The target is a response regulator receiver from Chloroflexaceae.

Target sequence: MADSDILLIEDSPSQALNFRLMLERAGYQVQVAPDGLTGWRTARTQLPRMILLDIDLPALDGFQVLSRLKRDQQTRNIPVVMLTHRDRIDSVQRALDLGANDYLFKDDVPYELLNVVSQILALSGQE

Starting antibody Fv, with its heavy and light chains each numbered sequentially: VH: QVQLVQSGAEVKKPGSSVKVSCKTSGGDINLFAINWVRQAPGQGPEWMGRVNFAAGRTNYAQKFQGRITITADKSTSTAYMELSSLTSEDTAIYYCARSPAFSFISPLDYWGQGTLVTVSS VL: QSVLTQPPSASGTPGQRVTISCSGSSSNIGSLYVNWYQHLPGTAPKLLMSSNDKRPSGVPARFSGSKSGTSASLAISGLRSEDEADYYCASWELNKRSWVFGGGTKLTVL

Structure prediction before any mutation:
């Protein structure tokens, strides 16, 4: 049994709060990890239904987190949506090649976050 | 064997609506989405939007937002595209095409035969 | 613009090698993959090439694809009369979250 619907891996406290509130208002249970190492460990222990992953994490960057998640037998089937700034558009192919299931530019979050999340979780529920 | 079969050609007047159907067979429909792509005479193909069967969730190209409705009926394995407020610029062949439900960047692997929609006054 | 650019026509004789170019931008081909579709008159369009250079099952090895920067190319070696068709490149456009296509190339086999 998953302890949360969504694991949000985001090092900005204000962005994490904003995204979490949007998701919680839509009825999702959200857990926040403030860095990549904590995020990876939390994903392995909590087995969330999906992960929102900021690629611009300090120390262990989001690509390293994504690679670990997709190589680990316990977590590789958990859908991952990469969050990035639009000025990092050249990094999206690398994320998708490493196994990310979708991407969102952070300035699109107000318009697209809930649509992307509901599509991912509906497919996860279908198995 | 995957097959997409579309409804027949339509002739419409400006200001009216058209609804094109796309019946799918083969595979577990919950794993897939149906995309709609049109091609007007002398133009390249133009993606209009998609719907997944599992949740009925849609994504529309911005150009068609407000005029397009795409739906899916699991019980008949059929997707529909309705385009309203037609003008002569909407004259085109309309195709449905399949992709994986949660992977928007995967190619359109199987296509329908196309439905000609002619809008004339 | 995010519209992909292809030459409107190409031609060759049986046995020749022909190429069809496709030019895009950093937010589509430059950042993601290109796919190719073949459209034979009177039939449904067919996925010919995915992920720049991957041939789907049933596509002959004489079809090949490549990508460099914001441009892509489809090559047909050993040209045959059944290759006479329209060819379209396509890529996902990251800024609009939509597919974009080339205008198509009509290939004539002489």
């Amino acid at each position: 049994m998953a302890d949360s619907d969504i694991l949000l891996i985001e090092d900005s406290p204000s962005q994490a709060l904003n995204f979490r509130l949007m998701l919680e208002r839509a009825g999702y249970q959200v857990q926040v990890a403030p860095d990549g190492l904590t995020g990876w460990r939390t994903a392995r222990t909590q087995l969330p239904r999906m992960i929102l992953l900021d690629i611009d994490l300090p120390a262990l960057d989001g690509f390293q987190v994504l690679s670990r998640l997709k190589r680990d037998q316990q977590t590789r089937n958990i859908p991952v949506v990469m969050l990035t700034h639009r000025d990092r558009i050249d990094s999206v192919q690398r994320a998708l090649d490493l196994g990310a299931n979708d991407y969102l530019f952070k300035d699109d979050v107000p318009y697209e976050l809930l649509n992307v999340v509901s599509q991912i979780l509906a497919l996860s529920g279908q198995e | 064997q995957v097959q997409l079969v579309q409804s027949g050609a339509e002739v419409k007047k400006p200001g009216s609506s058209v609804k094109v159907s796309c019946k799918t067979s083969g595979g577990d429909i919950n794993l897939f989405a149906i995309n709609w792509v049109r091609q007007a005479p002398g133009q390249g193909p133009e993606w209009m939007g998609r719907v997944n069967f599992a949740a009925g969730r849609t994504n529309y190209a911005q150009k068609f937002q407000g005029r397009i409705t795409i739906t899916a009926d699991k019980s008949t394995s059929t997707a529909y595209m309705e385009l309203s407020s037609l003008t002569s610029e909407d004259t085109a062949i309309y195709y449905c095409a399949r992709s994986p439900a949660f992977s928007f960047i995967s190619p359109l692997d199987y296509w329908g035969q196309g439905t000609l929609v002619t809008v004339s006054s | 613009q995010s519209v992909l650019t292809q030459p409107p026509s190409a031609s060759g004789t049986p046995g020749q090698r022909v190429t069809i170019s496709c030019s895009g931008s950093s937010s589509n081909i430059g950042s993601l993959y290109v796919n190719w579709y073949q459209h034979l008159p009177g039939t449904a369009p067919k996925l010919l090439m995915s992920s720049n250079d991957k041939r789907p099952s049933g596509v002959p090895a004489r079809f090949s694809g490549s990508k460099s920067g914001t441009s892509a190319s489809l090559a047909i070696s050993g040209l045959r009369s059944e290759d006479e068709a329209d060819y379209y490149c396509a890529s996902w456009e990251l800024n609009k979250r939509s597919w974009v296509f080339g205008g198509g190339t009509k290939l004539t086999v002489l």

Every structure and every effect on binding described here comes from computation, not from experiment.

Would the variant with heavy A101L and light S27D/R97Y bind the target more weakly than the starting design, or more strongly? More weakly, the prediction says. Light Arg97 starts with a salt bridge to target Asp102 and a hydrogen bond to the backbone of target Tyr103, while heavy Ala101 rests against target Leu123 and light Ser27 grazes target Ile89. An uncharged tyrosine cannot keep the salt bridge, but the variant has no reliable modelled position, so the cause is uncertain. The starting design remains the running best.

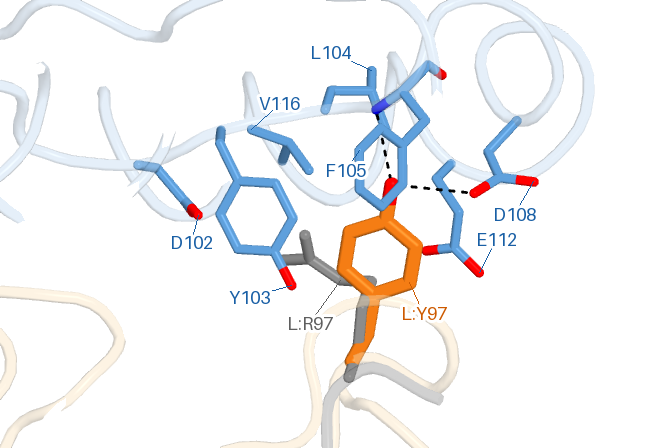
Light R97Y near target Asp102, Tyr103 and Glu112, with the old side chain gray, the new one orange and target residues blue. The close-ups each come from a single predicted structure, whose polar contacts are dashed; a bond that most other predictions lack is treated as absent in the text.

Would heavy R57A/F104I make a stronger or a weaker candidate for binding? A far stronger one, as modelled. In CDR-H2, heavy Ala57 gives up arginine's hydrogen bond to target Ser118 and settles against Gln119 on the same helix. In CDR-H3, heavy Ile104 keeps phenylalanine's packing against target Asp102 and Tyr103 and adds a backbone-to-backbone hydrogen bond with target Asn101.

Hydrogen bonds also appear from heavy Thr58, Asn59 and Phe102 to target Asn115, Gln119 and Asn101, respectively. Smaller side chains may let both loops sit closer, though neither replacement can be credited alone. Both carry forward.

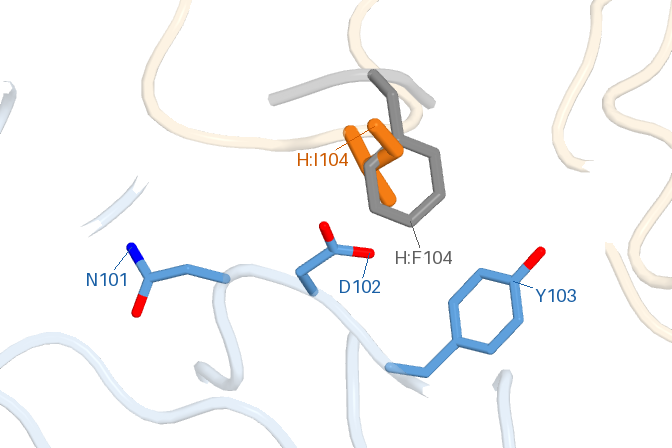
Heavy F104I beside target Asn101, Asp102 and Tyr103.

Does heavy A101L/F102P with light R97K weaken binding? Yes, it is predicted to. Light Lys97 preserves the salt bridge but lacks arginine's contact with target Glu112, and heavy Leu101 finds no lasting partner. Heavy Pro102 loses the backbone hydrogen bond to target Asn101, as does heavy Ile104. Proline restricts the backbone and has no amide hydrogen, so it may distort CDR-H3. None of these replacements is kept.

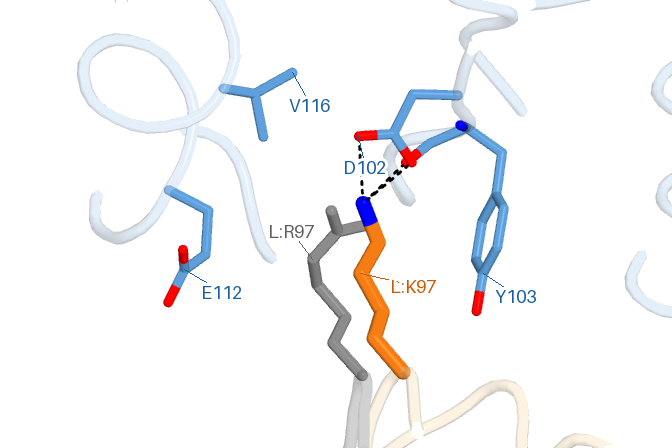
Light R97K among target Asp102, Tyr103, Glu112 and Val116.

Would heavy N52Q/I104N with light L94F bind more weakly than the running best, or more strongly? Far more weakly, by prediction. Light Leu94, in CDR-L3, normally nestles among target Ile89, Val92, Tyr103 and Phe105, whereas heavy Asn52 only brushes target Gln119. The variant cannot be placed with confidence, so crowding at that hydrophobic patch and poorer packing by polar heavy Asn104 are only possibilities.

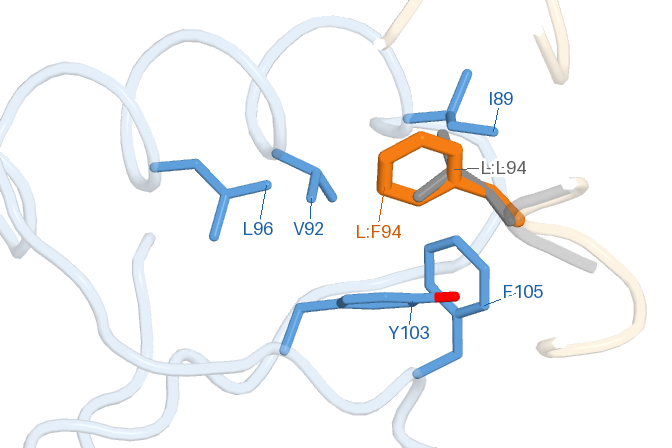
Light L94F with target Ile89, Val92, Leu96, Tyr103 and Phe105.

Is heavy I104T with light L94F a stronger or a weaker candidate? Much weaker, as computed. Heavy Thr104 hydrogen-bonds to target Asp102 but gives up isoleucine's packing and its backbone link to target Asn101. Light Phe94 retains leucine's partners, yet light Leu32 comes away from target Gln93. Either replacement could be responsible, and the new polar contact apparently does not compensate.

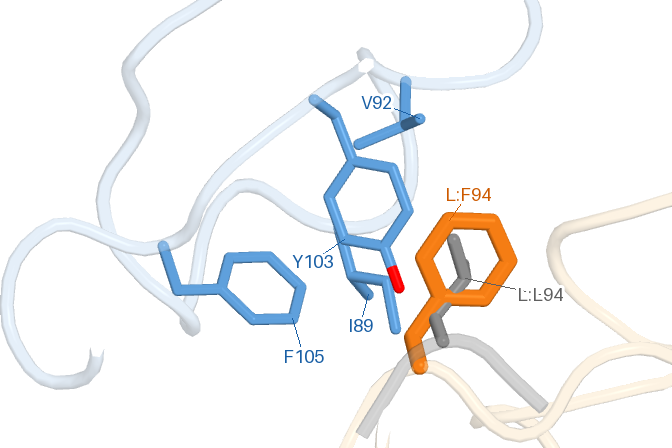
Light L94F against target Ile89, Val92, Tyr103 and Phe105.

Does light S31P/L94I/R97L weaken binding? Yes, the predicted loss is large. Light Ser31 in CDR-L1 only skims the target helix around Ile89, but the other replacements alter well-connected residues. Isoleucine branches closer to the backbone than light Leu94 does, and leucine cannot supply the charge that light Arg97 offers target Asp102. With no dependable structure, these remain suspected causes.

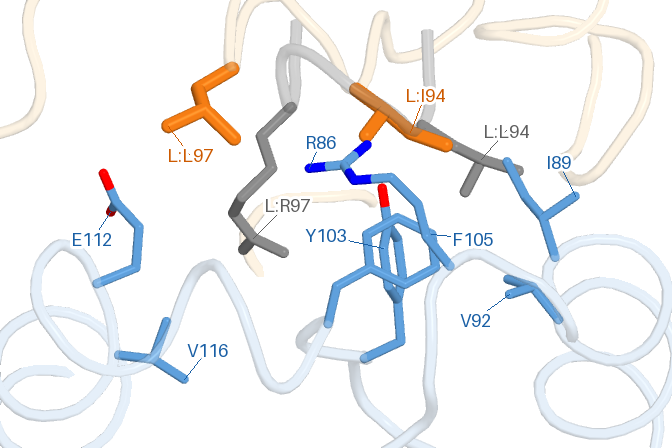
Light L94I/R97L near target Ile89, Val92, Tyr103, Phe105 and Glu112.

Would heavy F102N/S103I bind more weakly than the running best, or more strongly? More strongly, the prediction says. Heavy Asn102 keeps the backbone hydrogen bond to target Asn101, which evidently needs no aromatic ring, and heavy Ile103 touches that loop residue as lightly as serine does. The contacts do not explain the gain. Both replacements join the running best.

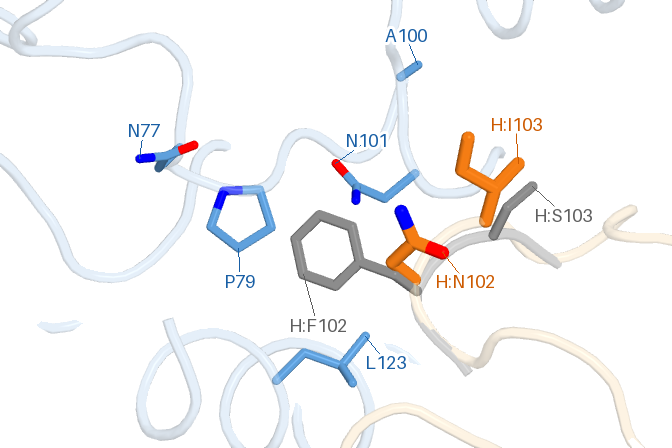
Heavy F102N/S103I near target Ala100, Asn101 and Leu123.

Would heavy A57N/N102Q be a stronger or a weaker candidate? Neither; its predicted binding is about the same. Heavy Asn57 stays against target Gln119 and adds hydrogen bonds to target Asn115 and Ser118, while heavy Gln102 keeps the backbone bond. Polar groups must shed water to pair up, which may cancel the benefit. The running best is unchanged.

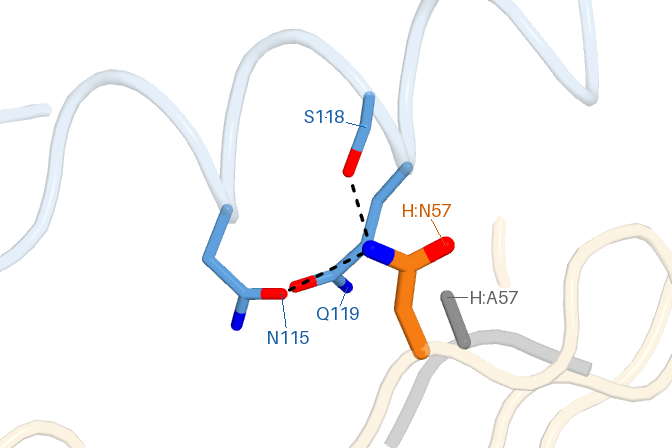
Heavy A57N beside target Asn115, Ser118 and Gln119.

Does heavy A57N/A101L with light L94W weaken binding? Yes, sharply, as modelled. Light Trp94 still covers the hydrophobic patch but loses the backbone hydrogen bond to target Tyr103. Heavy Asn57 and Leu101 make only glancing contacts where the alanines fit closely, and CDR-H3 loses its backbone bonds to target Asn101. Added bulk may shift the whole antibody, despite some new CDR-L1 packing.

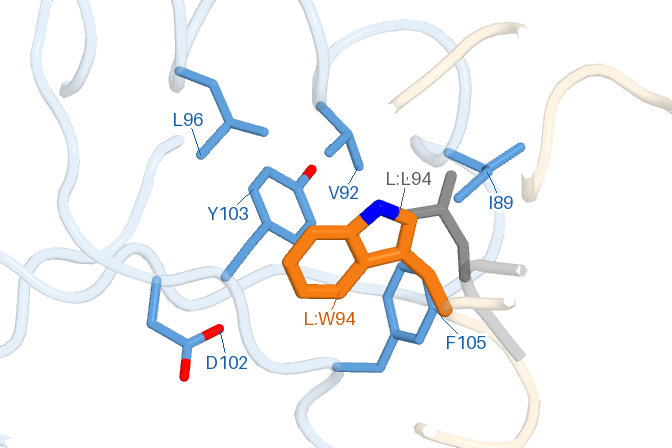
Light L94W among target Ile89, Val92, Tyr103 and Phe105.

Would heavy T58N with light L32W/Y33H bind more weakly than the running best, or more strongly? Far more weakly, by prediction. Locally, little looks amiss: heavy Asn58 makes a backbone hydrogen bond to target Asn115, light Trp32 reaches target Leu96 as well as Gln93, and light His33 keeps tyrosine's bond to target Asp97. However, heavy Ile104 loses its hold on target Asn101 and Tyr103, suggesting that the cost falls on a neighbouring loop.

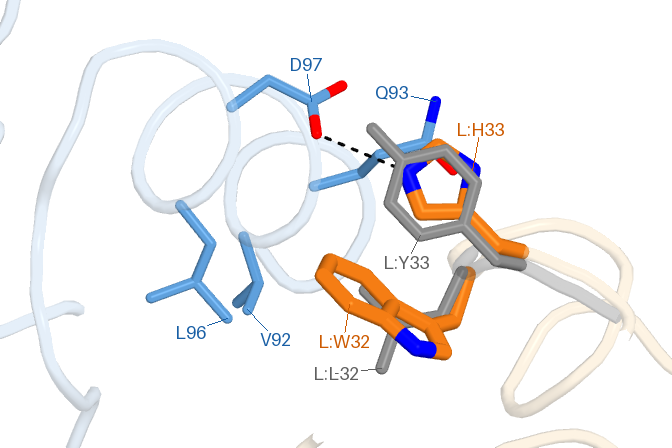
Light L32W/Y33H along target Val92, Gln93, Leu96 and Asp97.

Is heavy I103V with light L94R a stronger or a weaker candidate? Much weaker, as computed. The heavy replacement trims a side chain that hardly meets the target, while the light one brings a charge to the hydrophobic patch. Burying that charge is the likelier problem, although no trustworthy structure is available to confirm it.

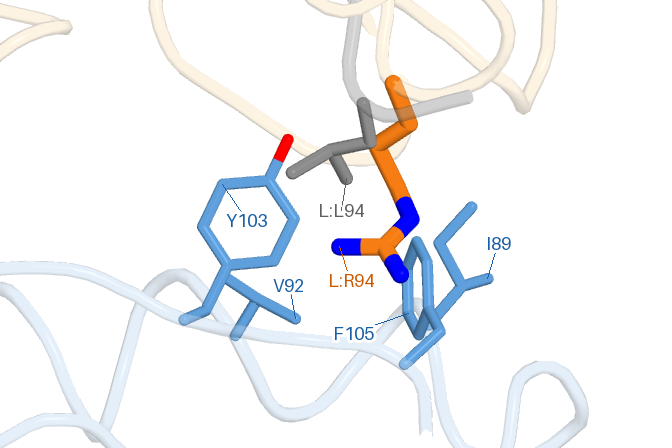
Light L94R, laid onto the earlier design's pose, near target Ile89, Val92, Tyr103 and Phe105.

Does heavy F32D/N52Q/A55S weaken binding? No, it is predicted to strengthen it. Heavy Gln52, a methylene longer than asparagine, now lies against target Gln119 and hydrogen-bonds to its backbone. Heavy Ser55 only skims that helix, and heavy position 32 in CDR-H1 has no stable contact before or after. Glutamine's reach is a plausible explanation, though it is not tested alone. All three carry forward.

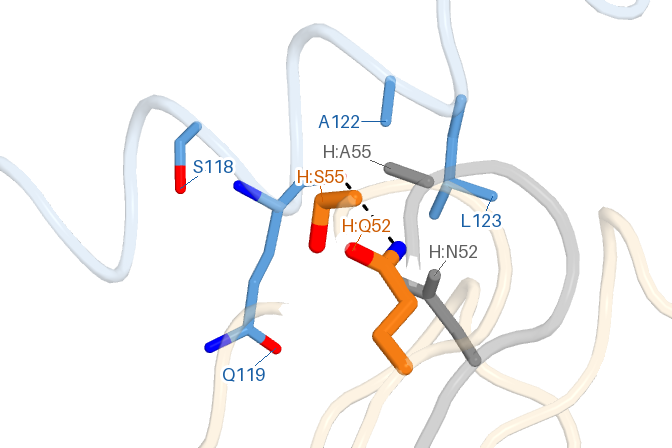
Heavy N52Q/A55S beside target Ser118, Gln119, Ala122 and Leu123.

Would heavy Q52N/A57R bind more weakly than the running best, or more strongly? Far more weakly, the prediction says. Heavy Arg57 regains its hydrogen bond to target Ser118, but heavy Asn52 no longer holds target Gln119. Heavy Thr58 also loses its bond to target Asn115, and heavy Ala101 its packing against target Leu123. This fits the idea that the helix suits reach at heavy position 52 and compactness at 57.

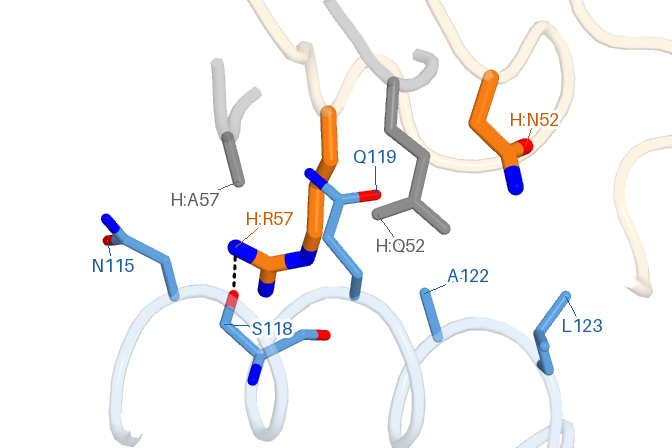
Heavy Q52N/A57R near target Asn115, Ser118, Gln119 and Leu123.

Would heavy T58R/I105G be a stronger or a weaker candidate? Weaker, as modelled. Heavy Arg58 merely grazes target Asn115, losing the backbone hydrogen bond, and heavy Gly105 has no side chain to replace isoleucine against target Leu96. Heavy Ile104 picks up that leucine, but heavy Gln52 loses its bond to target Gln119 and heavy Ala101 its packing on target Leu123. Both loops may be unsettled, and neither replacement is kept.

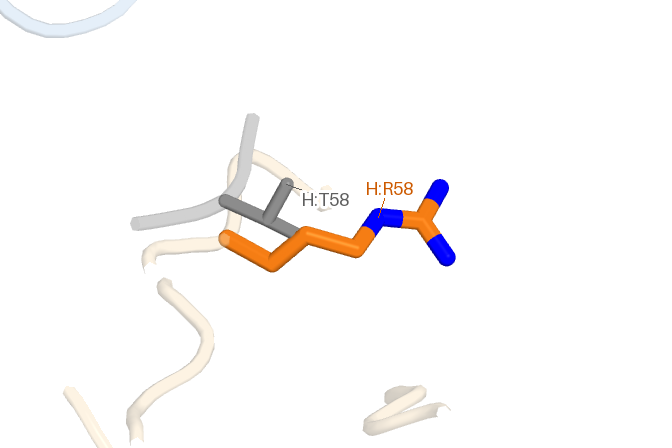
A close-up of heavy T58R.

The best design overall carries heavy F32D/N52Q/A55S/R57A/F102N/S103I/F104I with an unchanged light chain, and its predicted binding is far better than that of the start.

Its sequence: VH: QVQLVQSGAEVKKPGSSVKVSCKTSGGDINLDAINWVRQAPGQGPEWMGRVQFASGATNYAQKFQGRITITADKSTSTAYMELSSLTSEDTAIYYCARSPANIIISPLDYWGQGTLVTVSS VL: QSVLTQPPSASGTPGQRVTISCSGSSSNIGSLYVNWYQHLPGTAPKLLMSSNDKRPSGVPARFSGSKSGTSASLAISGLRSEDEADYYCASWELNKRSWVFGGGTKLTVL

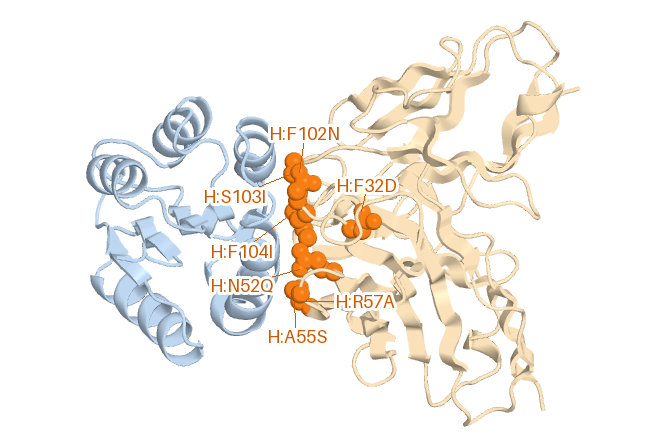
The whole final complex, with the target pale blue, the binder pale orange and side chains that differ from the start as orange spheres.

What, then, does this target want from a binder? On the light chain, the predictions favor Leu94 in the hydrophobic patch and a positive Arg97 opposite target Asp102. Light Leu32, Tyr33, Trp92 and Asn95 support them by meeting target Gln93, Asp97, Tyr103 and Arg86, respectively. On the heavy chain, they favor Gln52 and a compact residue at 57 against target Gln119, small Ala101 against target Leu123, and aliphatic Ile104 and Ile105 against target Tyr103 and Leu96. Heavy position 102 accepts several side chains that preserve its backbone bond to target Asn101.

Because replacements always come in groups, the warnings are inferences. The predictions disfavor aromatic, beta-branched or positively charged residues at light 94, loss of charge at light 97, arginine at heavy 57, leucine at heavy 101, proline at heavy 102 and polar residues at heavy 104. They also favor keeping CDR-H3 paired with the backbone of target Asn101 over gaining contacts elsewhere at its expense.